Substitutions in a nanobody designed against a serralysin C-terminal domain protein

Target, a gammaproteobacterial peptidase M10 serralysin C-terminal domain-containing protein: MTGSAYADSLSGNSAANILNGGAGNDTLVGGSGDDRLIGGAGTDNLTAGTGADTYAFGALSDMGVGALRDVINGFKSTEGDLLDFTGLDANPLTTAVDAFTFIGSNAFDPADATGQLRFADGILYGSVNAGATPEFEIQLVGVQELHASDFTVLS

Starting nanobody (VHH): EVQLVESGGGLVQPGGSLTLSCAASGFTVSDYTMAWYRQAPGKKRELVAGIYTSGRTRYMDSVKGRFTISRDNAKNSVYLQMNSLRAEDTAVYYCARVSYPPGYGYPDFHWGQGTLVTVSS

In silico complex, binder last:
Amino acid sequence: MTGSAYADSLSGNSAANILNGGAGNDTLVGGSGDDRLIGGAGTDNLTAGTGADTYAFGALSDMGVGALRDVINGFKSTEGDLLDFTGLDANPLTTAVDAFTFIGSNAFDPADATGQLRFADGILYGSVNAGATPEFEIQLVGVQELHASDFTVLS
Amino acid sequence: EVQLVESGGGLVQPGGSLTLSCAASGFTVSDYTMAWYRQAPGKKRELVAGIYTSGRTRYMDSVKGRFTISRDNAKNSVYLQMNSLRAEDTAVYYCARVSYPPGYGYPDFHWGQGTLVTVSS
Repeated sequence: MTGSAYADSLSGNSAANILNGGAGNDTLVGGSGDDRLIGGAGTDNLTAGTGADTYAFGALSDMGVGALRDVINGFKSTEGDLLDFTGLDANPLTTAVDAFTFIGSNAFDPADATGQLRFADGILYGSVNAGATPEFEIQLVGVQELHASDFTVLS
Repeated sequence: EVQLVESGGGLVQPGGSLTLSCAASGFTVSDYTMAWYRQAPGKKRELVAGIYTSGRTRYMDSVKGRFTISRDNAKNSVYLQMNSLRAEDTAVYYCARVSYPPGYGYPDFHWGQGTLVTVSS
């Protein structure tokens, strides 16, 4: 199921669904089943529901910072929910595709934050450059802590 | 049309210095991550130094303290100052523009033609 270039509302059923919001500020609800949610460009509101769900982020332009960040509701590690950044190369300067490194709640490396993910105060922060300013943020509502096992692939 | 034209390569003695230049056209260098790569015969192309849009820099370990990447936004150019050159620095040096295209998660590279640096006595 794929949305338009405009704000869409996509709802899955009780089966395993793939929902892609496309462009625009979308609302995606997976329902039950093992779902895959792709917000796409814009500020998206994602609720995969019950089951082992995956929230996928595959383009830098798909994610914002501050008020423009995507929002995930109901992320549950205990249900096997995962964050998937494998569609995004964590280091633009290498010719190989690199996975992100999760550093917990630690601050970005002030000398080189490239490829780091950190989680603090309900916000996942990501960097693909050397600066300490994140290039993207995702809010996980109600989540206190993330662990490396909450991601599909890390380096 | 995006173009990158490298210059400044040549023959230099060990311990010597060279400045490589990369003149860009068709885009503004400060809007993109810019980098220098090099390729020696029989080897894969490898990152030498990069400068992000923020102005932050990154260097491969073997050139840290010897090489400096910089950009001049008024001249729309990127430079690589190479000091204390060694025989292992012999390679073709390429300027590249690196960016994530909209809707894509992997970077796109635009390469220059390359400039040869030979470090030999």

The site consists mostly of target loops: Thr86 to Val97, including Pro92 and Leu93, and stretches around Leu60, Asp112 and Asn129. All structures and binding changes described here are computed, not measured in the laboratory. Each candidate carries substitutions in the nanobody and is compared with the reference, the best design so far.

1. Tyr100Ser and Pro107His alter CDR3. Tyr100 lies against target Leu60, Leu88, Pro92 and Val128 and hydrogen-bonds to the Asp89 backbone, while Pro107 rests on target Asp89 and Pro92. The candidate ranks far lower, with no reliable binding mode. Serine probably cannot fill the ring's space, though either change could be responsible.

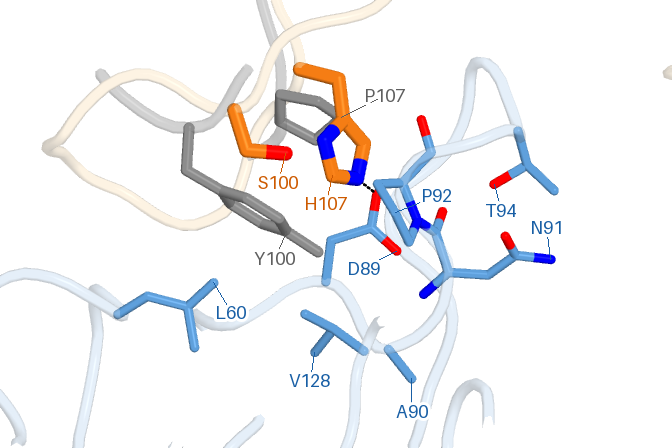
Tyr100Ser and Pro107His (old side chains gray, new orange), with target Leu60, Asp89, Pro92 and Val128 in blue. Dashes in these pictures mark polar contacts in a single prediction; the description keeps to bonds found in a majority of the models.

2. Tyr100Phe removes only the hydroxyl that bonds to the target's Asp89 backbone. Predicted binding is much weaker, and the complex cannot be modelled with confidence. The ring alone appears insufficient, suggesting that the hydrogen bond anchors it.

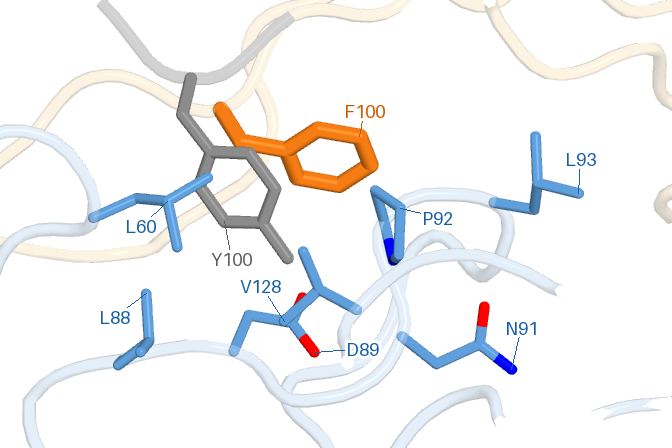
Tyr100Phe overlaid on the reference pose, near target Leu60, Leu88 and Asp89.

3. Thr33Glu changes a CDR1 contact with target Leu93, and Pro102Thr a CDR3 residue that grazes target Ser61. The pair ranks far lower and leaves the pose uncertain. A charge beside leucine or a loosened CDR3 could explain this.

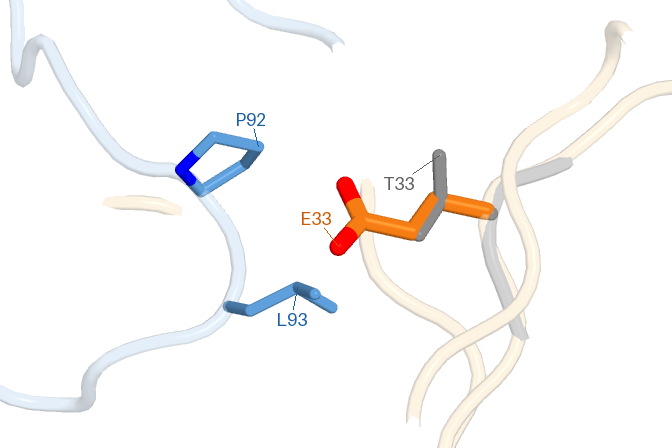
Thr33Glu overlaid on the reference pose, near target Pro92 and Leu93.

4. Thr33Tyr and Gly50Val enlarge two residues beside target Leu93, which Thr33 contacts and Gly50 of CDR2 only brushes. This candidate is predicted to bind far more weakly. No dependable structure emerges; valine may crowd Leu93, but its effect is not isolated.

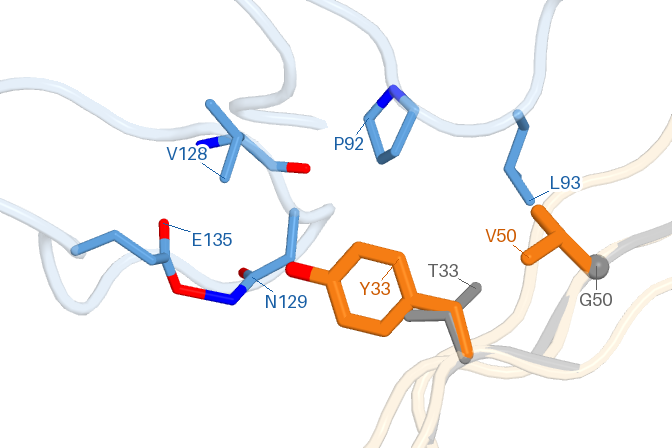
Thr33Tyr and Gly50Val overlaid on the reference pose, near target Pro92, Leu93 and Asn129.

5. Tyr106His accompanies Pro107Ser. Tyr106 bonds to the target's Thr86 backbone and covers Gly87, Leu88, Asp89 and Val97, while Pro107 meets target Asp89 and Pro92. The result ranks far lower, without a credible pose. A smaller ring and a more flexible backbone may both loosen the fit.

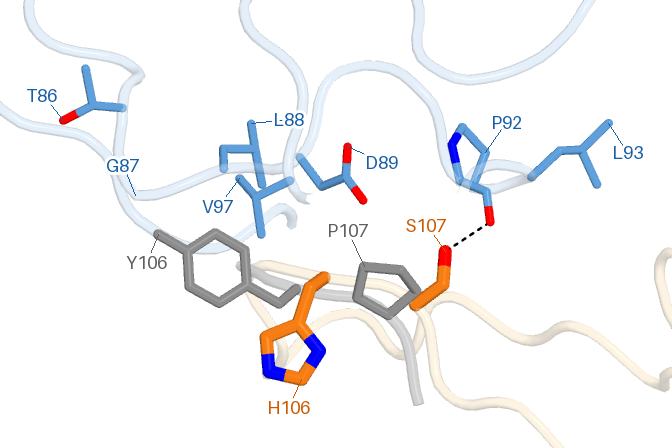
Tyr106His and Pro107Ser with target Thr86, Asp89, Pro92 and Val97.

6. Arg58Lys alters a CDR2 residue that touches target Leu93 and forms a salt bridge with Asp112. Phe109Arg replaces a CDR3 ring that skims target Pro92 to Thr95. The candidate ranks higher and becomes the reference. Lys58 keeps both contacts, and Arg109 hydrogen-bonds to the target backbone at Pro92 and Thr94. Arginine's donors suit backbone carbonyls, a plausible source of the gain, although the substitutions are not tested separately.

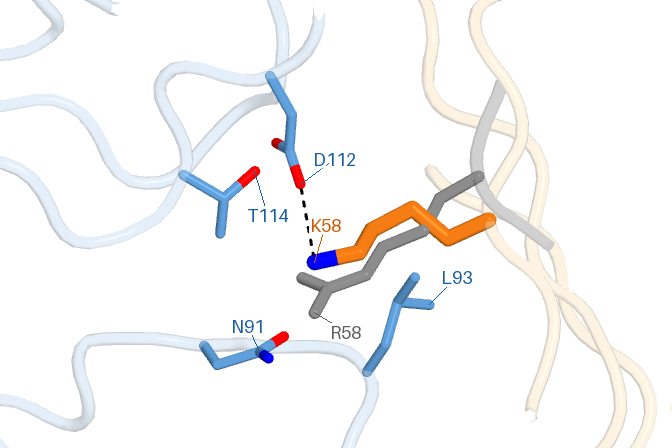
Arg58Lys with target Leu93 and Asp112.

7. Arg109Gln shortens and neutralizes the side chain bonded to target Pro92 and Thr94. Binding is predicted to be far weaker, and the nanobody's placement is unreliable. Reach and charge may both matter, but lost bonds are an incomplete explanation, since the starting phenylalanine supports a pose without them.

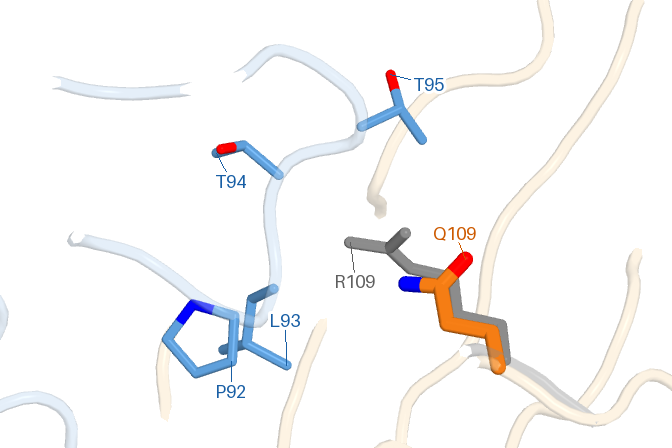
Arg109Gln overlaid on the reference pose, near target Pro92 to Thr95.

8. Tyr52His is paired with Tyr104Glu. In CDR2, Tyr52 contacts target Pro92, Leu93, Asn129 and Ala130 and bonds to Thr114; in CDR3, Tyr104 grazes target Gly58 to Leu60. The candidate ranks about level, so the reference stands. His52 keeps most of the packing and bonds to target Asn129 instead, Glu104 stays peripheral, and Tyr100 loses contact with target Leu88. Another polar ring seems acceptable at position 52.

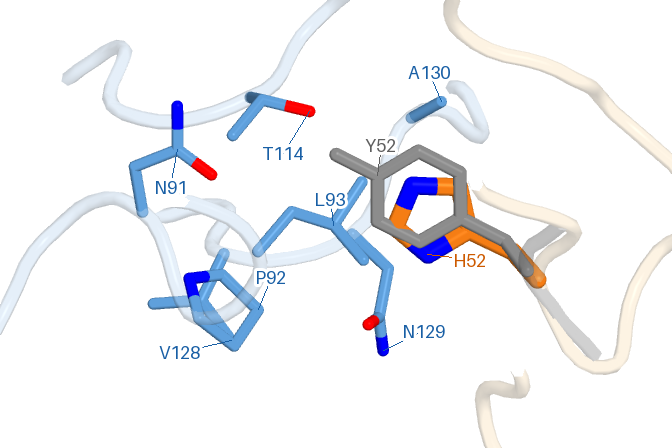
Tyr52His with target Leu93, Thr114, Asn129 and Ala130.

9. Tyr52Gln removes the ring lying against target Leu93 and Ala130, and Lys58Tyr removes the partner of target Asp112. Together they rank far lower, giving no trustworthy complex. Lost aromatic packing, the lost salt bridge or both are likely causes.

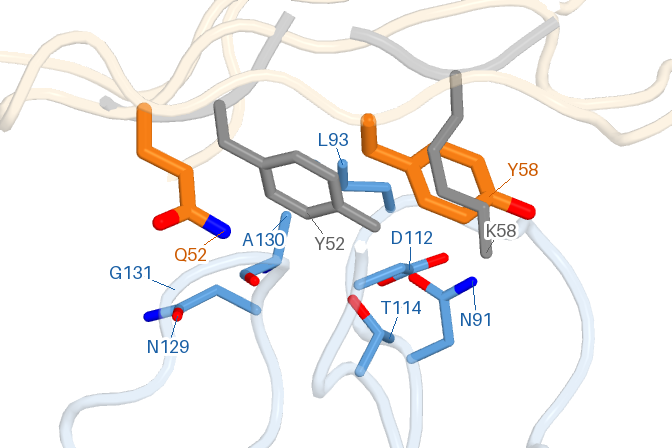
Tyr52Gln and Lys58Tyr with target Leu93, Asp112 and Ala130.

10. Arg56Ser trims a CDR2 side chain that bonds to the target's Pro110 backbone and leans on Ala130. The candidate is predicted to bind more tightly and is carried forward. Ser56 only brushes target Ala111 and Ala130, so the contacts do not explain the gain.

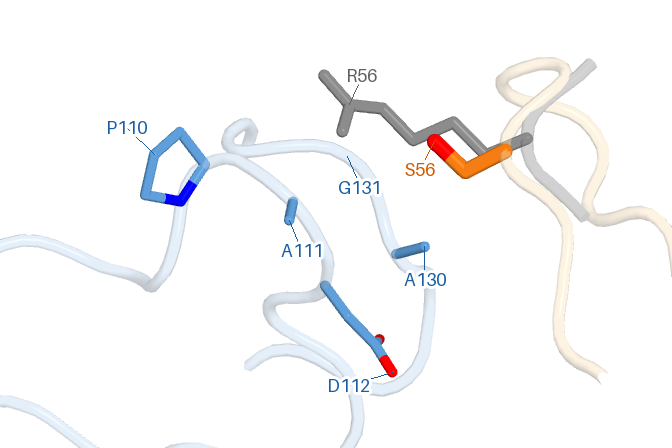
Arg56Ser with target Pro110, Ala111 and Ala130.

11. Val98Asp and Arg109Glu put acids into CDR3. Val98 sits against target Pro92, while Arg109 now bonds to the target backbone from Pro92 to Thr94 and touches Thr95. This combination ranks far lower, its pose unresolved. Carboxylates probably suit neither the nonpolar proline ring nor backbone carbonyls.

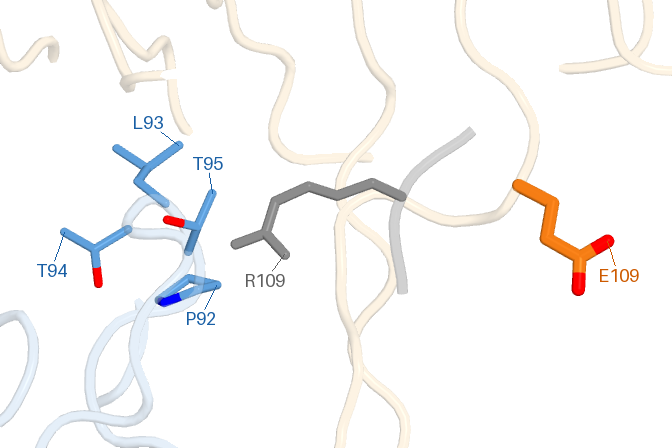
Arg109Glu overlaid on the reference pose, near target Pro92 to Thr95.

12. Ser54Leu and Tyr104Trp enlarge rim residues that lightly touch target Asn129 to Gly131 and Gly58 to Leu60, respectively. Predicted binding is weaker. Leu54 finds no consistent partner, and Trp104 makes a backbone-to-backbone bond with target Leu60. Framework Tyr37 gains packing against target Leu93, but Arg109 loses its bond to that residue. This loss, or an exposed Leu54, may outweigh the gains.

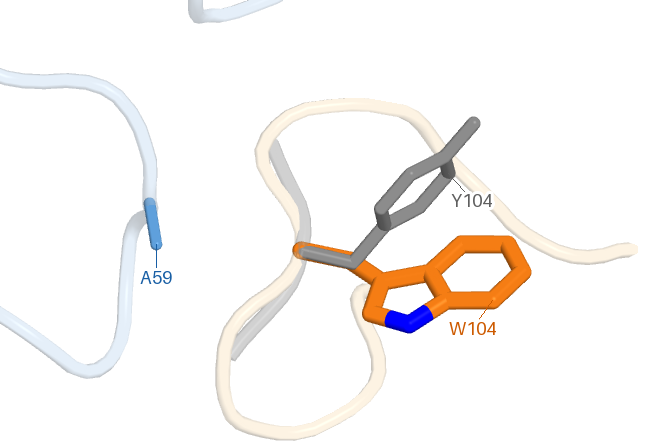
Tyr104Trp with target Ala59.

13. Thr53His replaces a CDR2 hydrogen-bond partner of target Asn129, and Arg109Leu replaces the donor to target Pro92, Leu93 and Thr94. The candidate ranks far lower and cannot be placed reliably. Leucine's side chain cannot donate hydrogen bonds, though histidine's bulk may also contribute.

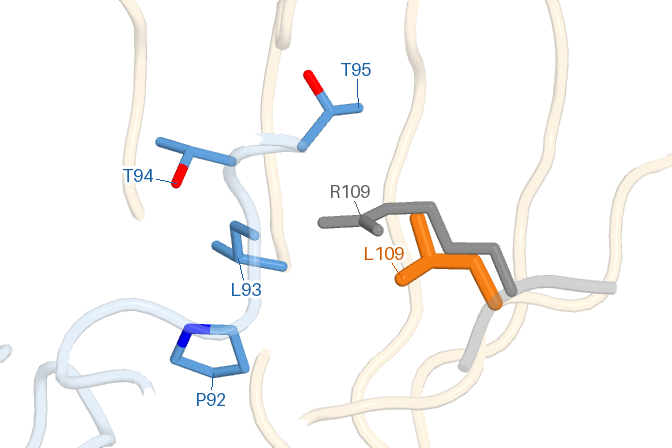
Arg109Leu with target Pro92 to Thr95.

14. Tyr52Gly deletes the ring between target Leu93, Thr114 and Ala130, while Tyr100Phe removes the hydroxyl directed at target Asp89. Much weaker binding is predicted, with no settled pose. Tyr100Phe may suffice to explain this, as in candidate 2, so the cost of glycine is unknown.

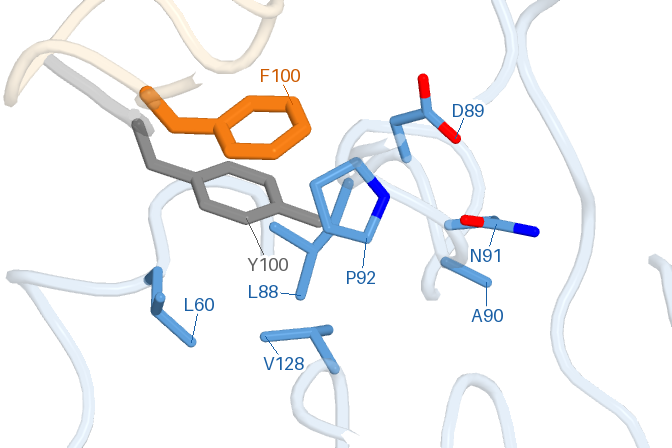
Tyr100Phe overlaid on the reference pose, near target Asp89, Pro92 and Val128.

15. Val98Met lengthens the side chain against target Pro92, and Gly103Ser alters a CDR3 residue whose backbone bonds to target Ser61. The pair ranks far lower, and its geometry is uncertain. Methionine may be too long, or serine may disfavor a turn that glycine allows.

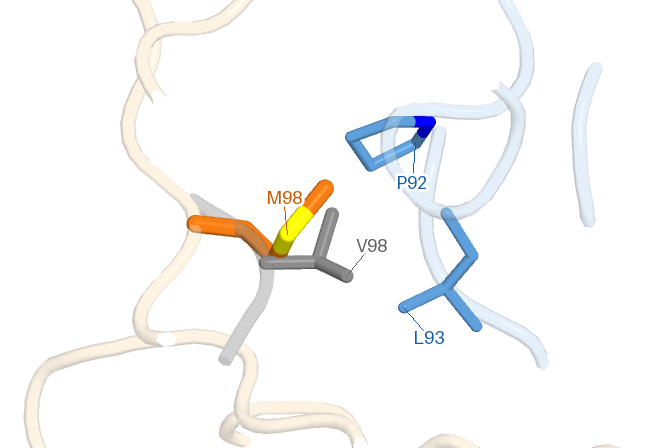
Val98Met with target Pro92 and Leu93.

16. Ala35Met enlarges a CDR1 residue that just reaches target Leu93. The candidate is predicted to bind far more weakly and yields no convincing complex. Alanine probably leaves room that the target's leucine needs.

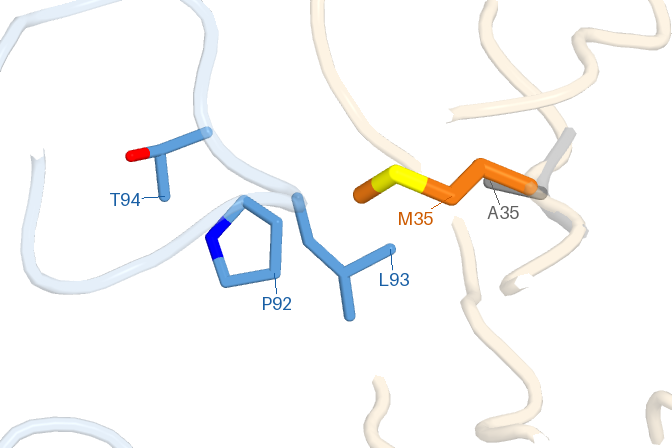
Ala35Met overlaid on the reference pose, near target Pro92, Leu93 and Thr94.

17. Thr33Tyr and Ser54His change a contact with target Leu93 and a residue bordering target Asn129 to Gly131. The candidate ranks higher and becomes the reference. Tyr33 spans target Pro92, Leu93 and Asn129, hydrogen-bonding to the last. His54 also meets target Asn129, while Val98 loses its contact with target Pro92. The rings plausibly help by engaging both target loops, though neither is tested alone. Tolerance of Tyr33 here points to Gly50Val as the likelier problem in candidate 4.

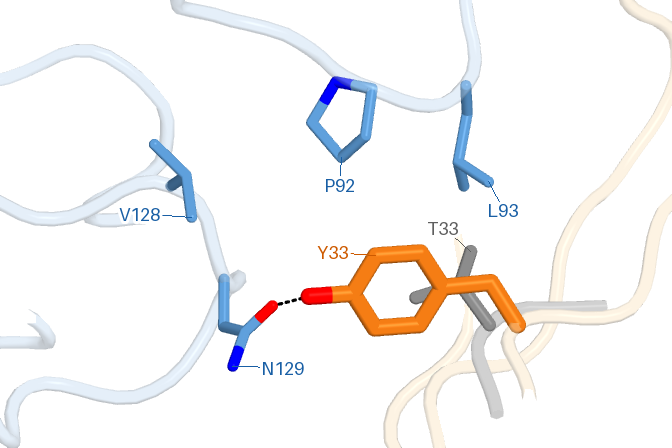
Thr33Tyr with target Pro92, Leu93, Val128 and Asn129.

Candidate 17 is the best overall, carrying Thr33Tyr, Ser54His, Arg56Ser, Arg58Lys and Phe109Arg. It ranks far higher than the start, and its interface is predicted with moderate confidence.

Final nanobody: EVQLVESGGGLVQPGGSLTLSCAASGFTVSDYYMAWYRQAPGKKRELVAGIYTHGSTKYMDSVKGRFTISRDNAKNSVYLQMNSLRAEDTAVYYCARVSYPPGYGYPDRHWGQGTLVTVSS

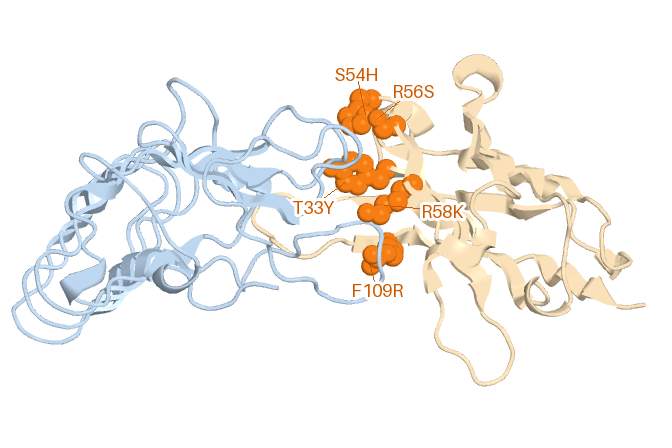
The final complex, with the target pale blue, the nanobody pale orange and side chains that differ from the start as orange spheres.

The predictions favor a binder that surrounds target Pro92 and Leu93 with nonpolar and aromatic side chains (Tyr33, Tyr37, Leu47, Tyr52, Val98 and Pro107) while hydrogen-bonding to that loop's backbone. The clearest preferences in the binder are tyrosine at 100, hydroxyl included, and arginine at 109. Less directly supported are Tyr106, a polar ring at 52, a positive charge at 58 facing target Asp112, and Tyr33 with His54 against target Asn129. Binder Gly103 and Gly105 supply backbone hydrogen bonds, and serine is favored over arginine at 56. The predictions disfavor bulk at binder position 35 and, on the evidence of paired substitutions only, larger residues at 50 and 98 and acids at 33, 98 and 109.